# Substitutions in an antibody Fv modelled against a lipoyl-binding domain-containing protein

Target, a bacterial lipoyl-binding domain-containing protein (residues cited without a prefix): MSLIEVRVTFQTFEAEKAEAKFKVLKILVSAGQHVRKDEALFEIETEKATFDFESPADGAVKEIFLKEDPEQEHPHGTTFCTIEVSP

Starting Fv (heavy chain H: and light chain L:, each numbered sequentially): VH: DVKLQESGGGSVKLGGSLKLSCVVSGFKFSKRLMSWVRQTPEKRLELVAVIKVKKDKQYYPDNVKGRFTISRDNAENTLYLQMSSLKSEDTALYYCARLSQQTASFEYWGQGTSVTVSS VL: DIQLTQSPASLAVSLGQRATISCRASQSLLQDGEDQLHWYQHKPGQPPKLLIKYASSLVSGVPARFSGSGSGTDFTLNIHPVEEEDTATYYCQHNHKDTLTFGGGTKLEIK

All structures and binding effects described here were predicted by computation, and none was measured in a laboratory.

## 1. L:H96Y

L:His96, in CDR-L3, made no persistent contact with the target. L:H96Y was predicted to disfavor binding, so the starting design remained the baseline. The tyrosine made no lasting contact either, and the contacts did not explain the loss.

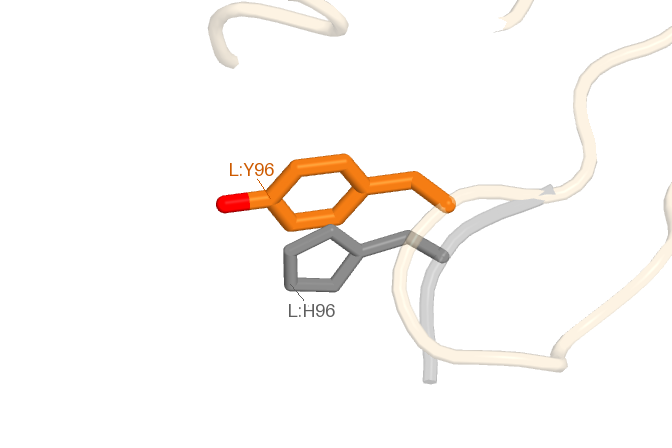
Close-up of L:H96Y, with the old side chain gray and the new one orange; target residues, blue in close-ups, are too distant to be drawn here. These views use one predicted model apiece and draw its polar contacts as dashes; the discussion ignores those that don't recur across predictions.

## 2. L:Q36E

L:Gln36, in CDR-L1, formed a hydrogen bond with Gln11. The L:Q36E variant lost predicted affinity and was discarded. The glutamate only grazed Gln11, while L:Gln31 lost its hydrogen bond to Lys17 and L:Asp98 its packing against Glu14. Although similar to glutamine in size, glutamate is charged and cannot donate a side-chain hydrogen bond, which may have made it a poorer partner for Gln11.

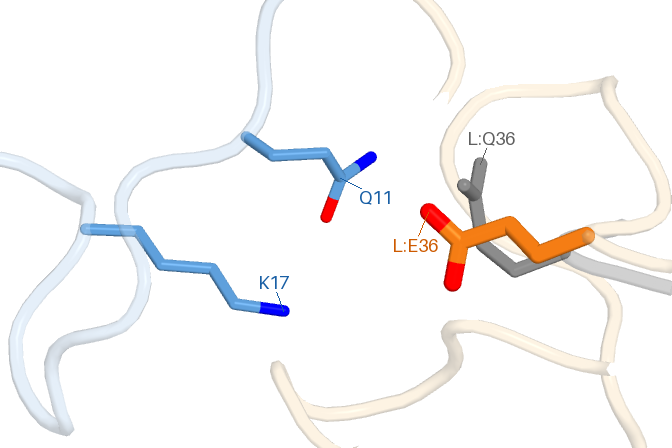
L:Q36E with target Gln11 and Lys17.

## 3. H:K54T + H:Q101W + L:D32Q + L:Q36Y

H:Lys54, in CDR-H2, lay against Glu45, Glu47 and Lys48, forming a salt bridge with Glu45 and a backbone hydrogen bond with Lys48. H:Gln101, in CDR-H3, hydrogen-bonded to Thr46 and the Gln11 backbone and rested on Phe51. In CDR-L1, the L:Asp32 backbone bonded to Arg7, and L:Gln36 to Gln11.

Relative to the baseline, these substitutions greatly weakened the predicted association, and none was kept. The complex could not be modelled reliably. Disturbing several polar contacts at once was a plausible cause, but no single substitution could be blamed.

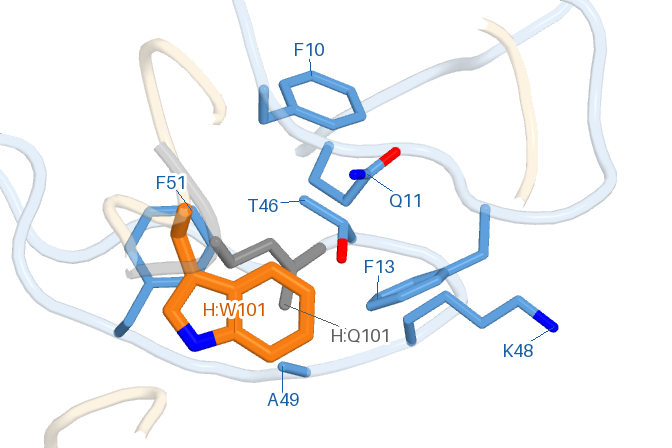
H:Q101W with nearby target residues, including Gln11, Thr46 and Phe51.

## 4. H:R32Q + H:V53E + H:K54Q + H:S100A

H:Arg32, in CDR-H1, had no stable contact, and H:Ser100, in CDR-H3, only brushed Phe13. In CDR-H2, H:Val53 packed against Ala49 and H:Lys54 paired with Glu45. Introduced into the baseline, the set produced a computed loss in binding and was dropped.

H:Glu53 kept the Ala49 contact and bonded to Lys48 backbone to backbone, and H:Lys52 and H:Gln101 gained packing. However, H:Gln54 made only marginal contact with Lys48, H:Gln32 and H:Ala100 made no lasting contact, and L:Gln36 lost its bond to Gln11. Removal of the Glu45 salt bridge may have contributed, although it was not tested alone.

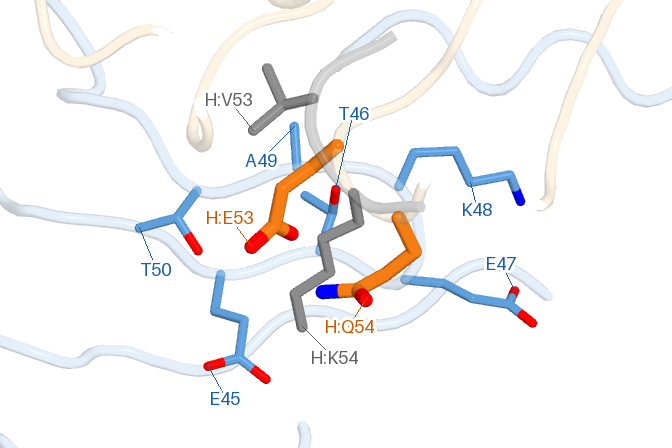
H:K54Q and H:V53E with target residues Glu45 to Thr50.

## 5. H:K31T + L:Q31Y + L:L58V + L:N95L

H:Lys31, in CDR-H1, formed a salt bridge with Glu43 and lay against Thr50. L:Gln31 (CDR-L1) hydrogen-bonded to Lys17, the L:Leu58 backbone (CDR-L2) to Lys37, and L:Asn95 (CDR-L3) to Gln11. Together, the substitutions disfavored binding in the model and were not retained.

H:Thr31 stayed against Thr50 and added a backbone bond to it, but the salt bridge was gone. L:Tyr31 packed against Lys17, L:Leu95 against Gln11 and Phe13, and L:Val58 preserved the Lys37 bond. H:Lys54 also lost its hold on Lys48. The added packing apparently did not make up for the polar contacts surrendered.

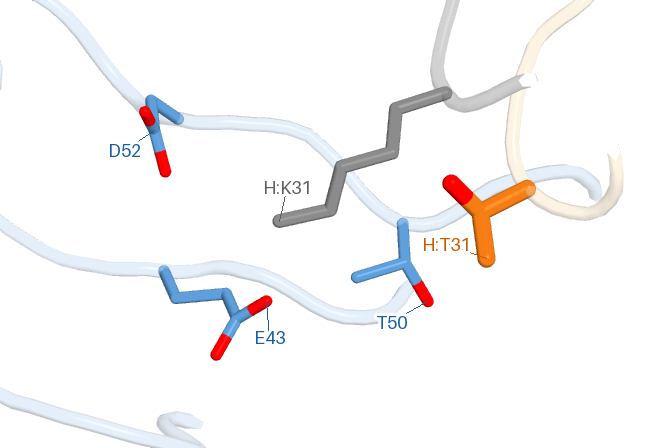
H:K31T with target Glu43, Thr50 and Asp52.

## 6. H:L33D + H:T103V + L:D32F + L:N95S

H:Leu33, in CDR-H1, packed against Phe13, and H:Thr103, in CDR-H3, lightly touched Gln11. The L:Asp32 backbone bonded to Arg7, and L:Asn95 to Gln11. This variant was predicted to lose much of its affinity and was set aside. No dependable structure emerged. Placing a carboxylate against the nonpolar Phe13 ring could have been costly, but the four effects could not be separated.

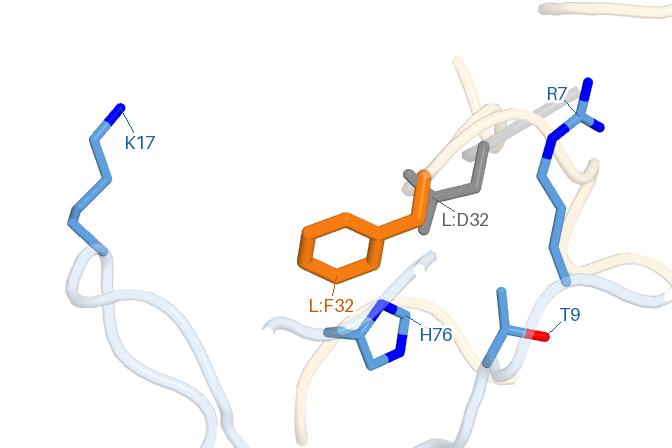
L:D32F with target Arg7, Thr9, Lys17 and His76.

## 7. H:L33Y

The Phe13 contact of H:Leu33 was next altered alone. Relative to the baseline, H:L33Y sharply weakened the modelled association and was rejected. The tyrosine touched both Phe13 and Ala49, but H:Gln101 lost its hydrogen bonds to Thr46 and from its side chain to the Gln11 backbone, and H:Lys54 no longer packed against Glu45. The hydroxyl-bearing ring may have fitted poorly among these neighbors and displaced them.

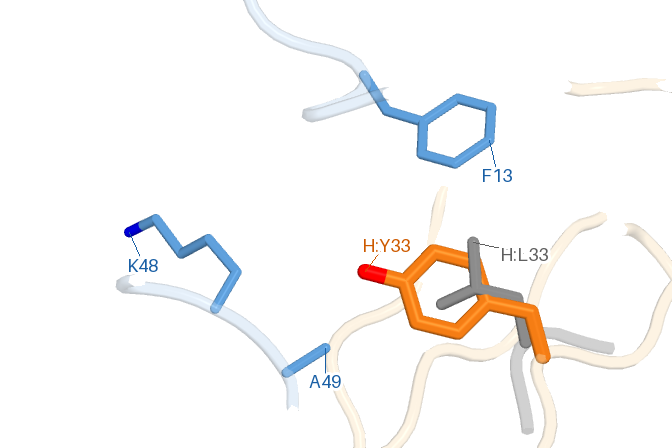
H:L33Y with target Phe13, Lys48 and Ala49.

## 8. H:L33F + H:K52T + L:N95S + L:L100Y

H:Leu33 and the CDR-L3 residue L:Leu100 both packed against Phe13. H:Lys52, in CDR-H2, sat near the like-charged Lys48, and L:Asn95 hydrogen-bonded to Gln11. Introduced into the baseline, the combination produced a predicted gain in binding, and all four substitutions were carried forward.

H:Phe33 contacted Gln11, Phe13, Ala49 and Phe51, while H:Thr52 packed against Phe13 and hydrogen-bonded to the Lys48 backbone. L:Ser95 made no persistent contact, but L:Tyr100 supplied a hydrogen bond to Gln11. H:Tyr59 replaced H:Leu99 among the residues touching Phe13.

Broader nonpolar packing and relief of charge repulsion were likely contributors, though neither was isolated. The contrast with H:L33Y could reflect the absent hydroxyl, the smaller neighbor at H:52, or both.

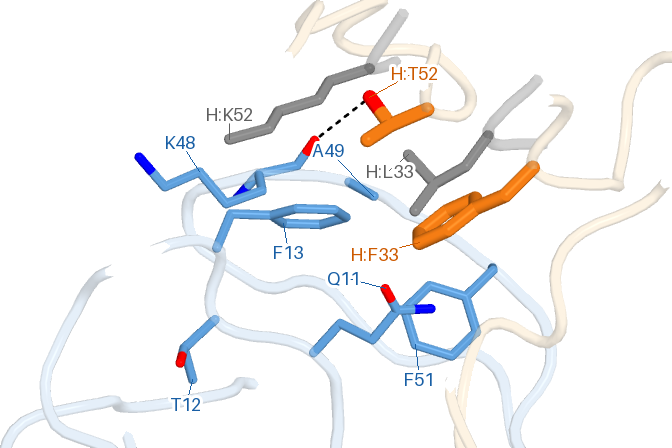
H:L33F and H:K52T with nearby target residues, including Phe13, Lys48, Ala49 and Phe51.

## 9. H:Q102P

H:Gln102, in CDR-H3, lay against Phe53 and Glu54 and hydrogen-bonded to the Glu54 backbone. H:Q102P was computed to strongly disfavor binding, and the baseline stood. Proline retained only the Phe53 contact, and the adjacent H:Gln101 lost its backbone bond with Gln11. Proline donates no hydrogen bonds and restricts the main chain, so it probably both removed a polar contact and distorted the loop.

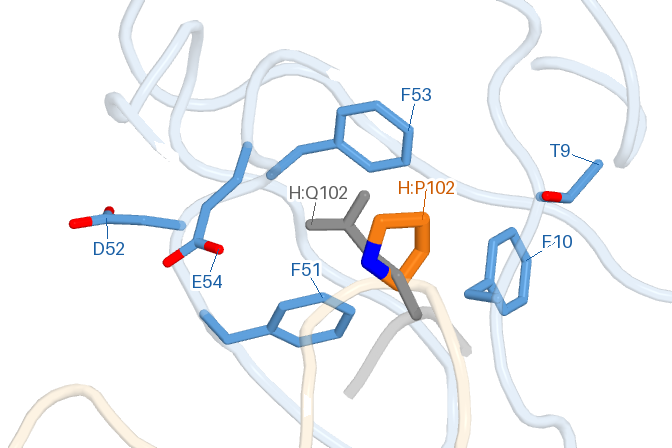
H:Q102P with nearby target residues, including Phe51, Phe53 and Glu54.

## 10. H:S100K

In the baseline, the backbone of H:Ser100 hydrogen-bonded to Gln11. The H:S100K variant lost a large measure of predicted affinity and was not kept. The lysine formed a salt bridge with Glu54, but the backbone bond disappeared, as did the packing of H:Phe33 against Gln11. The new ion pair seemingly could not compensate for the looser hold on Gln11.

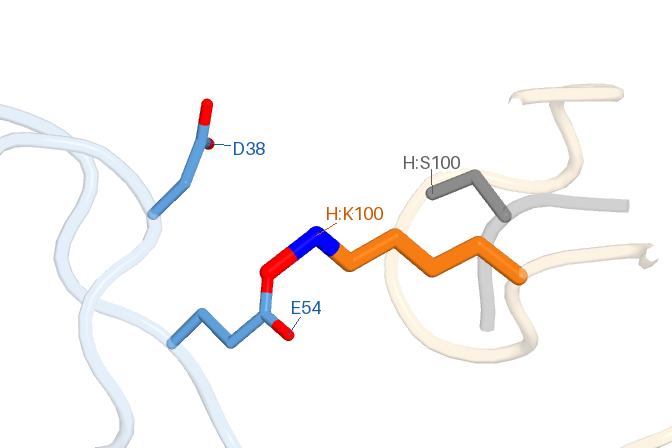
H:S100K with target Asp38 and Glu54.

## 11. H:T52R

H:Thr52 touched Phe13 and hydrogen-bonded to the Lys48 backbone. Relative to the baseline, H:T52R weakened the predicted association, so threonine was retained. Arginine still reached Phe13 but lacked the hydrogen bond. H:Tyr59 lost contact with Phe13, and two acidic pairs drew close: H:Glu107 with Glu54, and L:Asp98 with Glu14. A long, charged side chain probably fitted this site less well than a compact, neutral one.

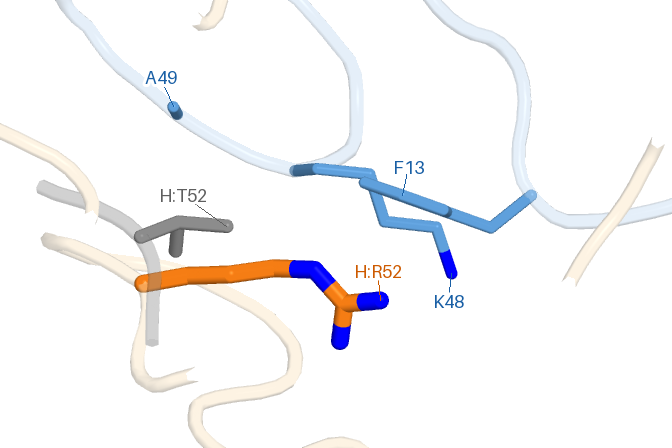
H:T52R with target Phe13, Lys48 and Ala49.

## 12. H:K55D

H:Lys55, in CDR-H2, packed against Glu45, Lys48 and Ala49, with a salt bridge to Glu45 and a hydrogen bond to the Thr46 backbone. Introduced into the baseline, H:K55D produced a gain in modelled binding and was adopted. The aspartate touched only Lys48, forming a salt bridge with it. In a loop already rich in lysine, an acidic partner for Lys48 may have been worth more than the contacts it replaced.

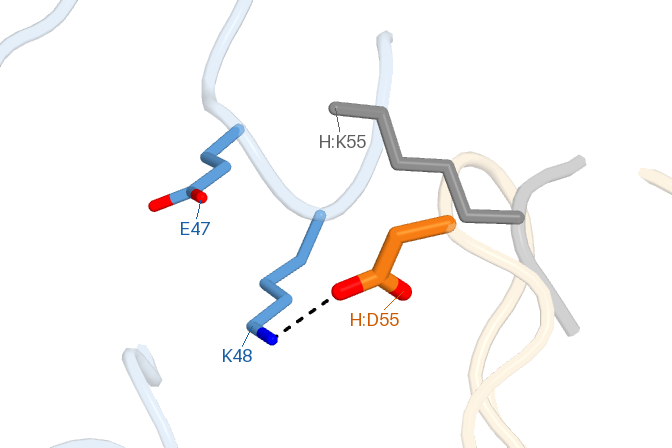
H:K55D with target Glu47 and Lys48, the old binder superposed on the new pose.

## 13. H:A104G

H:Ala104, in CDR-H3, now made only slight contact with Gln11. H:A104G was predicted to favor binding and entered the baseline. Glycine likewise only grazed Gln11, but the H:Gln102 backbone gained a hydrogen bond to that residue. Contacts of H:Phe33 with Gln11 and L:Ser60 with Asp38 were lost. Removing the methyl group may have given the loop the room or flexibility to settle against Gln11.

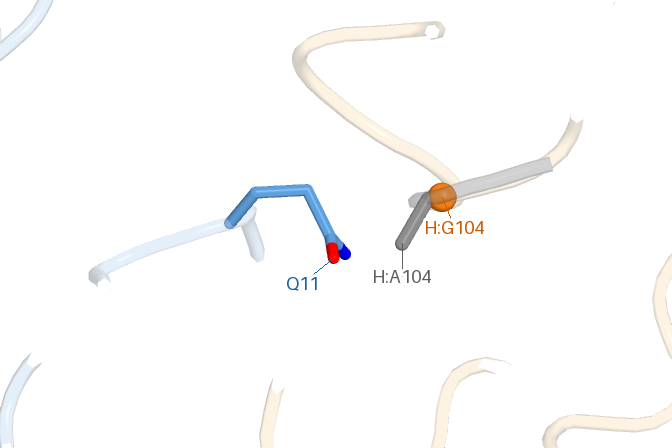
H:A104G with target Gln11.

## 14. H:G104L

H:Gly104 lay at the edge of contact with Gln11. The H:G104L variant was predicted to lose affinity heavily, and glycine was kept. Leucine packed against Gln11 and Phe13, but the binder shifted on the target. H:Arg32 gained a salt bridge with Glu54, whereas H:Phe33 lost contact with Lys48, H:Thr52 with Phe13, and H:Lys54 with the Thr46 backbone. The ranking of glycine over alanine, and glycine far over leucine, suggested that bulk here acted as a wedge.

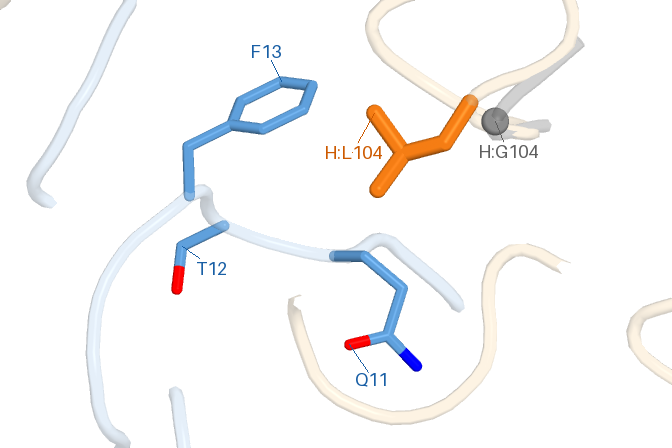
H:G104L with target Gln11, Thr12 and Phe13.

## 15. H:K54Y + H:T103G + L:K53V + L:Y100W

H:Lys54 formed a salt bridge with Glu45, hydrogen-bonded to the Thr46 and Lys48 backbones, and lay along Glu47 to Ala49. H:Thr103 brushed Gln11, and the framework residue L:Lys53 paired with Asp38. L:Tyr100 hydrogen-bonded to Gln11 and packed against Phe13.

Relative to the baseline, the set severely weakened the computed association and was discarded. No binding orientation could be assigned with confidence. Removing two salt-bridging lysines and the tyrosine hydroxyl offered a plausible explanation, but their separate costs remained unknown.

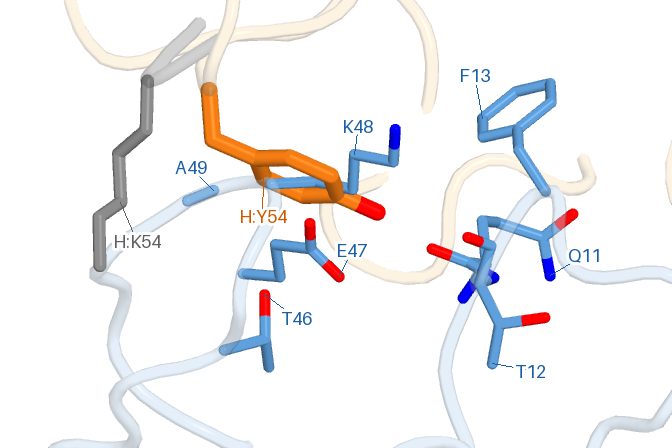
H:K54Y with nearby target residues, including Thr46 to Ala49, the variant superposed on the earlier design's pose.

## 16. L:L58G

L:Leu58, in CDR-L2, hydrogen-bonded to Lys37 through its backbone. Introduced into the baseline, L:L58G produced essentially no net change in predicted binding and was not adopted. Glycine preserved the bond, as valine had in variant 5, suggesting that the side chain mattered little here.

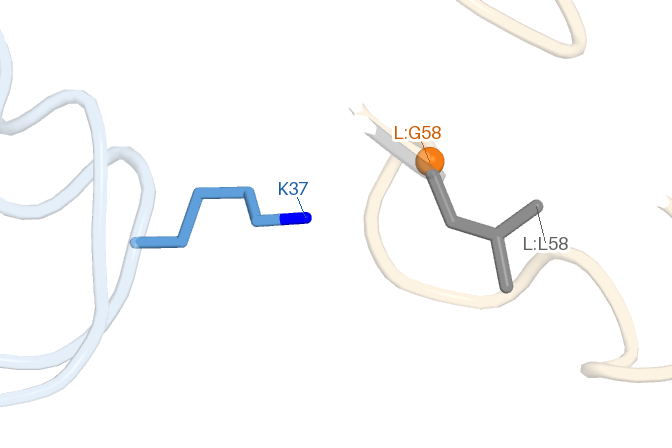
L:L58G with target Lys37.

## 17. H:T52E

By this stage, H:Thr52 contacted only Phe13. H:T52E strongly disfavored binding in the model, leaving the baseline unchanged. Glutamate packed against Phe13 and Lys48 and formed a salt bridge with the latter, but H:Asp55 lost its own pairing with Lys48. H:Lys57 also came near Lys48, and H:Phe33 lost contact with Ala49. The glutamate appeared merely to take over an existing ion pair while disturbing its neighbors. Together with H:T52R, this suggested that long side chains of either charge were ill-suited beside Phe13.

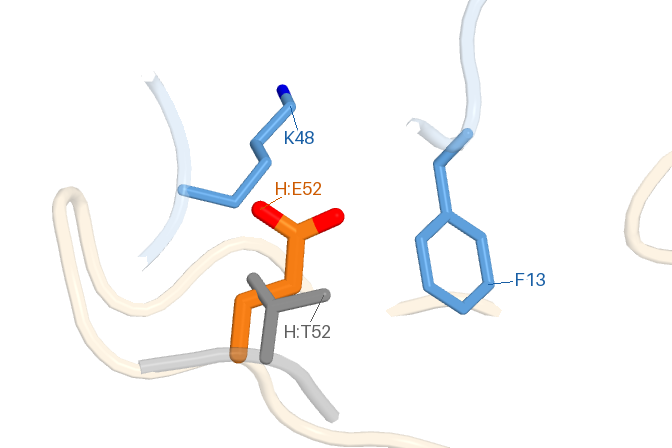
H:T52E with target Phe13 and Lys48.

## Final design and target preferences

The best design was variant 13, carrying H:L33F + H:K52T + H:K55D + H:A104G + L:N95S + L:L100Y. Its interface was modelled with confidence, and its predicted binding far exceeded that of the starting Fv.

Final sequence: VH: DVKLQESGGGSVKLGGSLKLSCVVSGFKFSKRFMSWVRQTPEKRLELVAVITVKDDKQYYPDNVKGRFTISRDNAENTLYLQMSSLKSEDTALYYCARLSQQTGSFEYWGQGTSVTVSS VL: DIQLTQSPASLAVSLGQRATISCRASQSLLQDGEDQLHWYQHKPGQPPKLLIKYASSLVSGVPARFSGSGSGTDFTLNIHPVEEEDTATYYCQHSHKDTYTFGGGTKLEIK

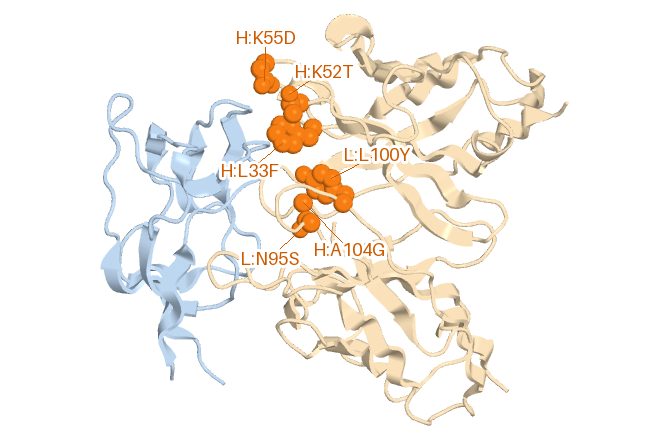
The final complex, with the target pale blue, the binder pale orange, and side chains that differ from the start as orange spheres.

The predictions favored surrounding Phe13 with uncharged side chains: phenylalanine at H:33, compact threonine at H:52, and tyrosines at H:59 and L:100, the last also hydrogen-bonding to Gln11. CDR-H3 fared best with glycine at H:104, serine at H:100, and glutamines at H:101 and H:102, which bonded to Gln11 through their backbones and packed against Phe51 and Phe53.

Around this center, the favored design matched the target's charges. H:Lys54 paired with Glu45, H:Asp55 with Lys48, L:Lys53 with Asp38, L:Asp32 with Arg7, and L:Asp98 with Lys17. Of these, only H:Asp55 was supported by a single substitution. L:Ser57 and the L:58 backbone held Lys37, and the side chain at L:58 appeared dispensable.

The predictions argued against bulk at H:104, proline at H:102, lysine at H:100, and long charged residues at H:52. In the starting background, they also disfavored tyrosine at H:33 or L:96 and glutamate at L:36. Above all, they disfavored new salt bridges or packing obtained at the expense of the existing hold on Gln11, Phe13 and Lys48.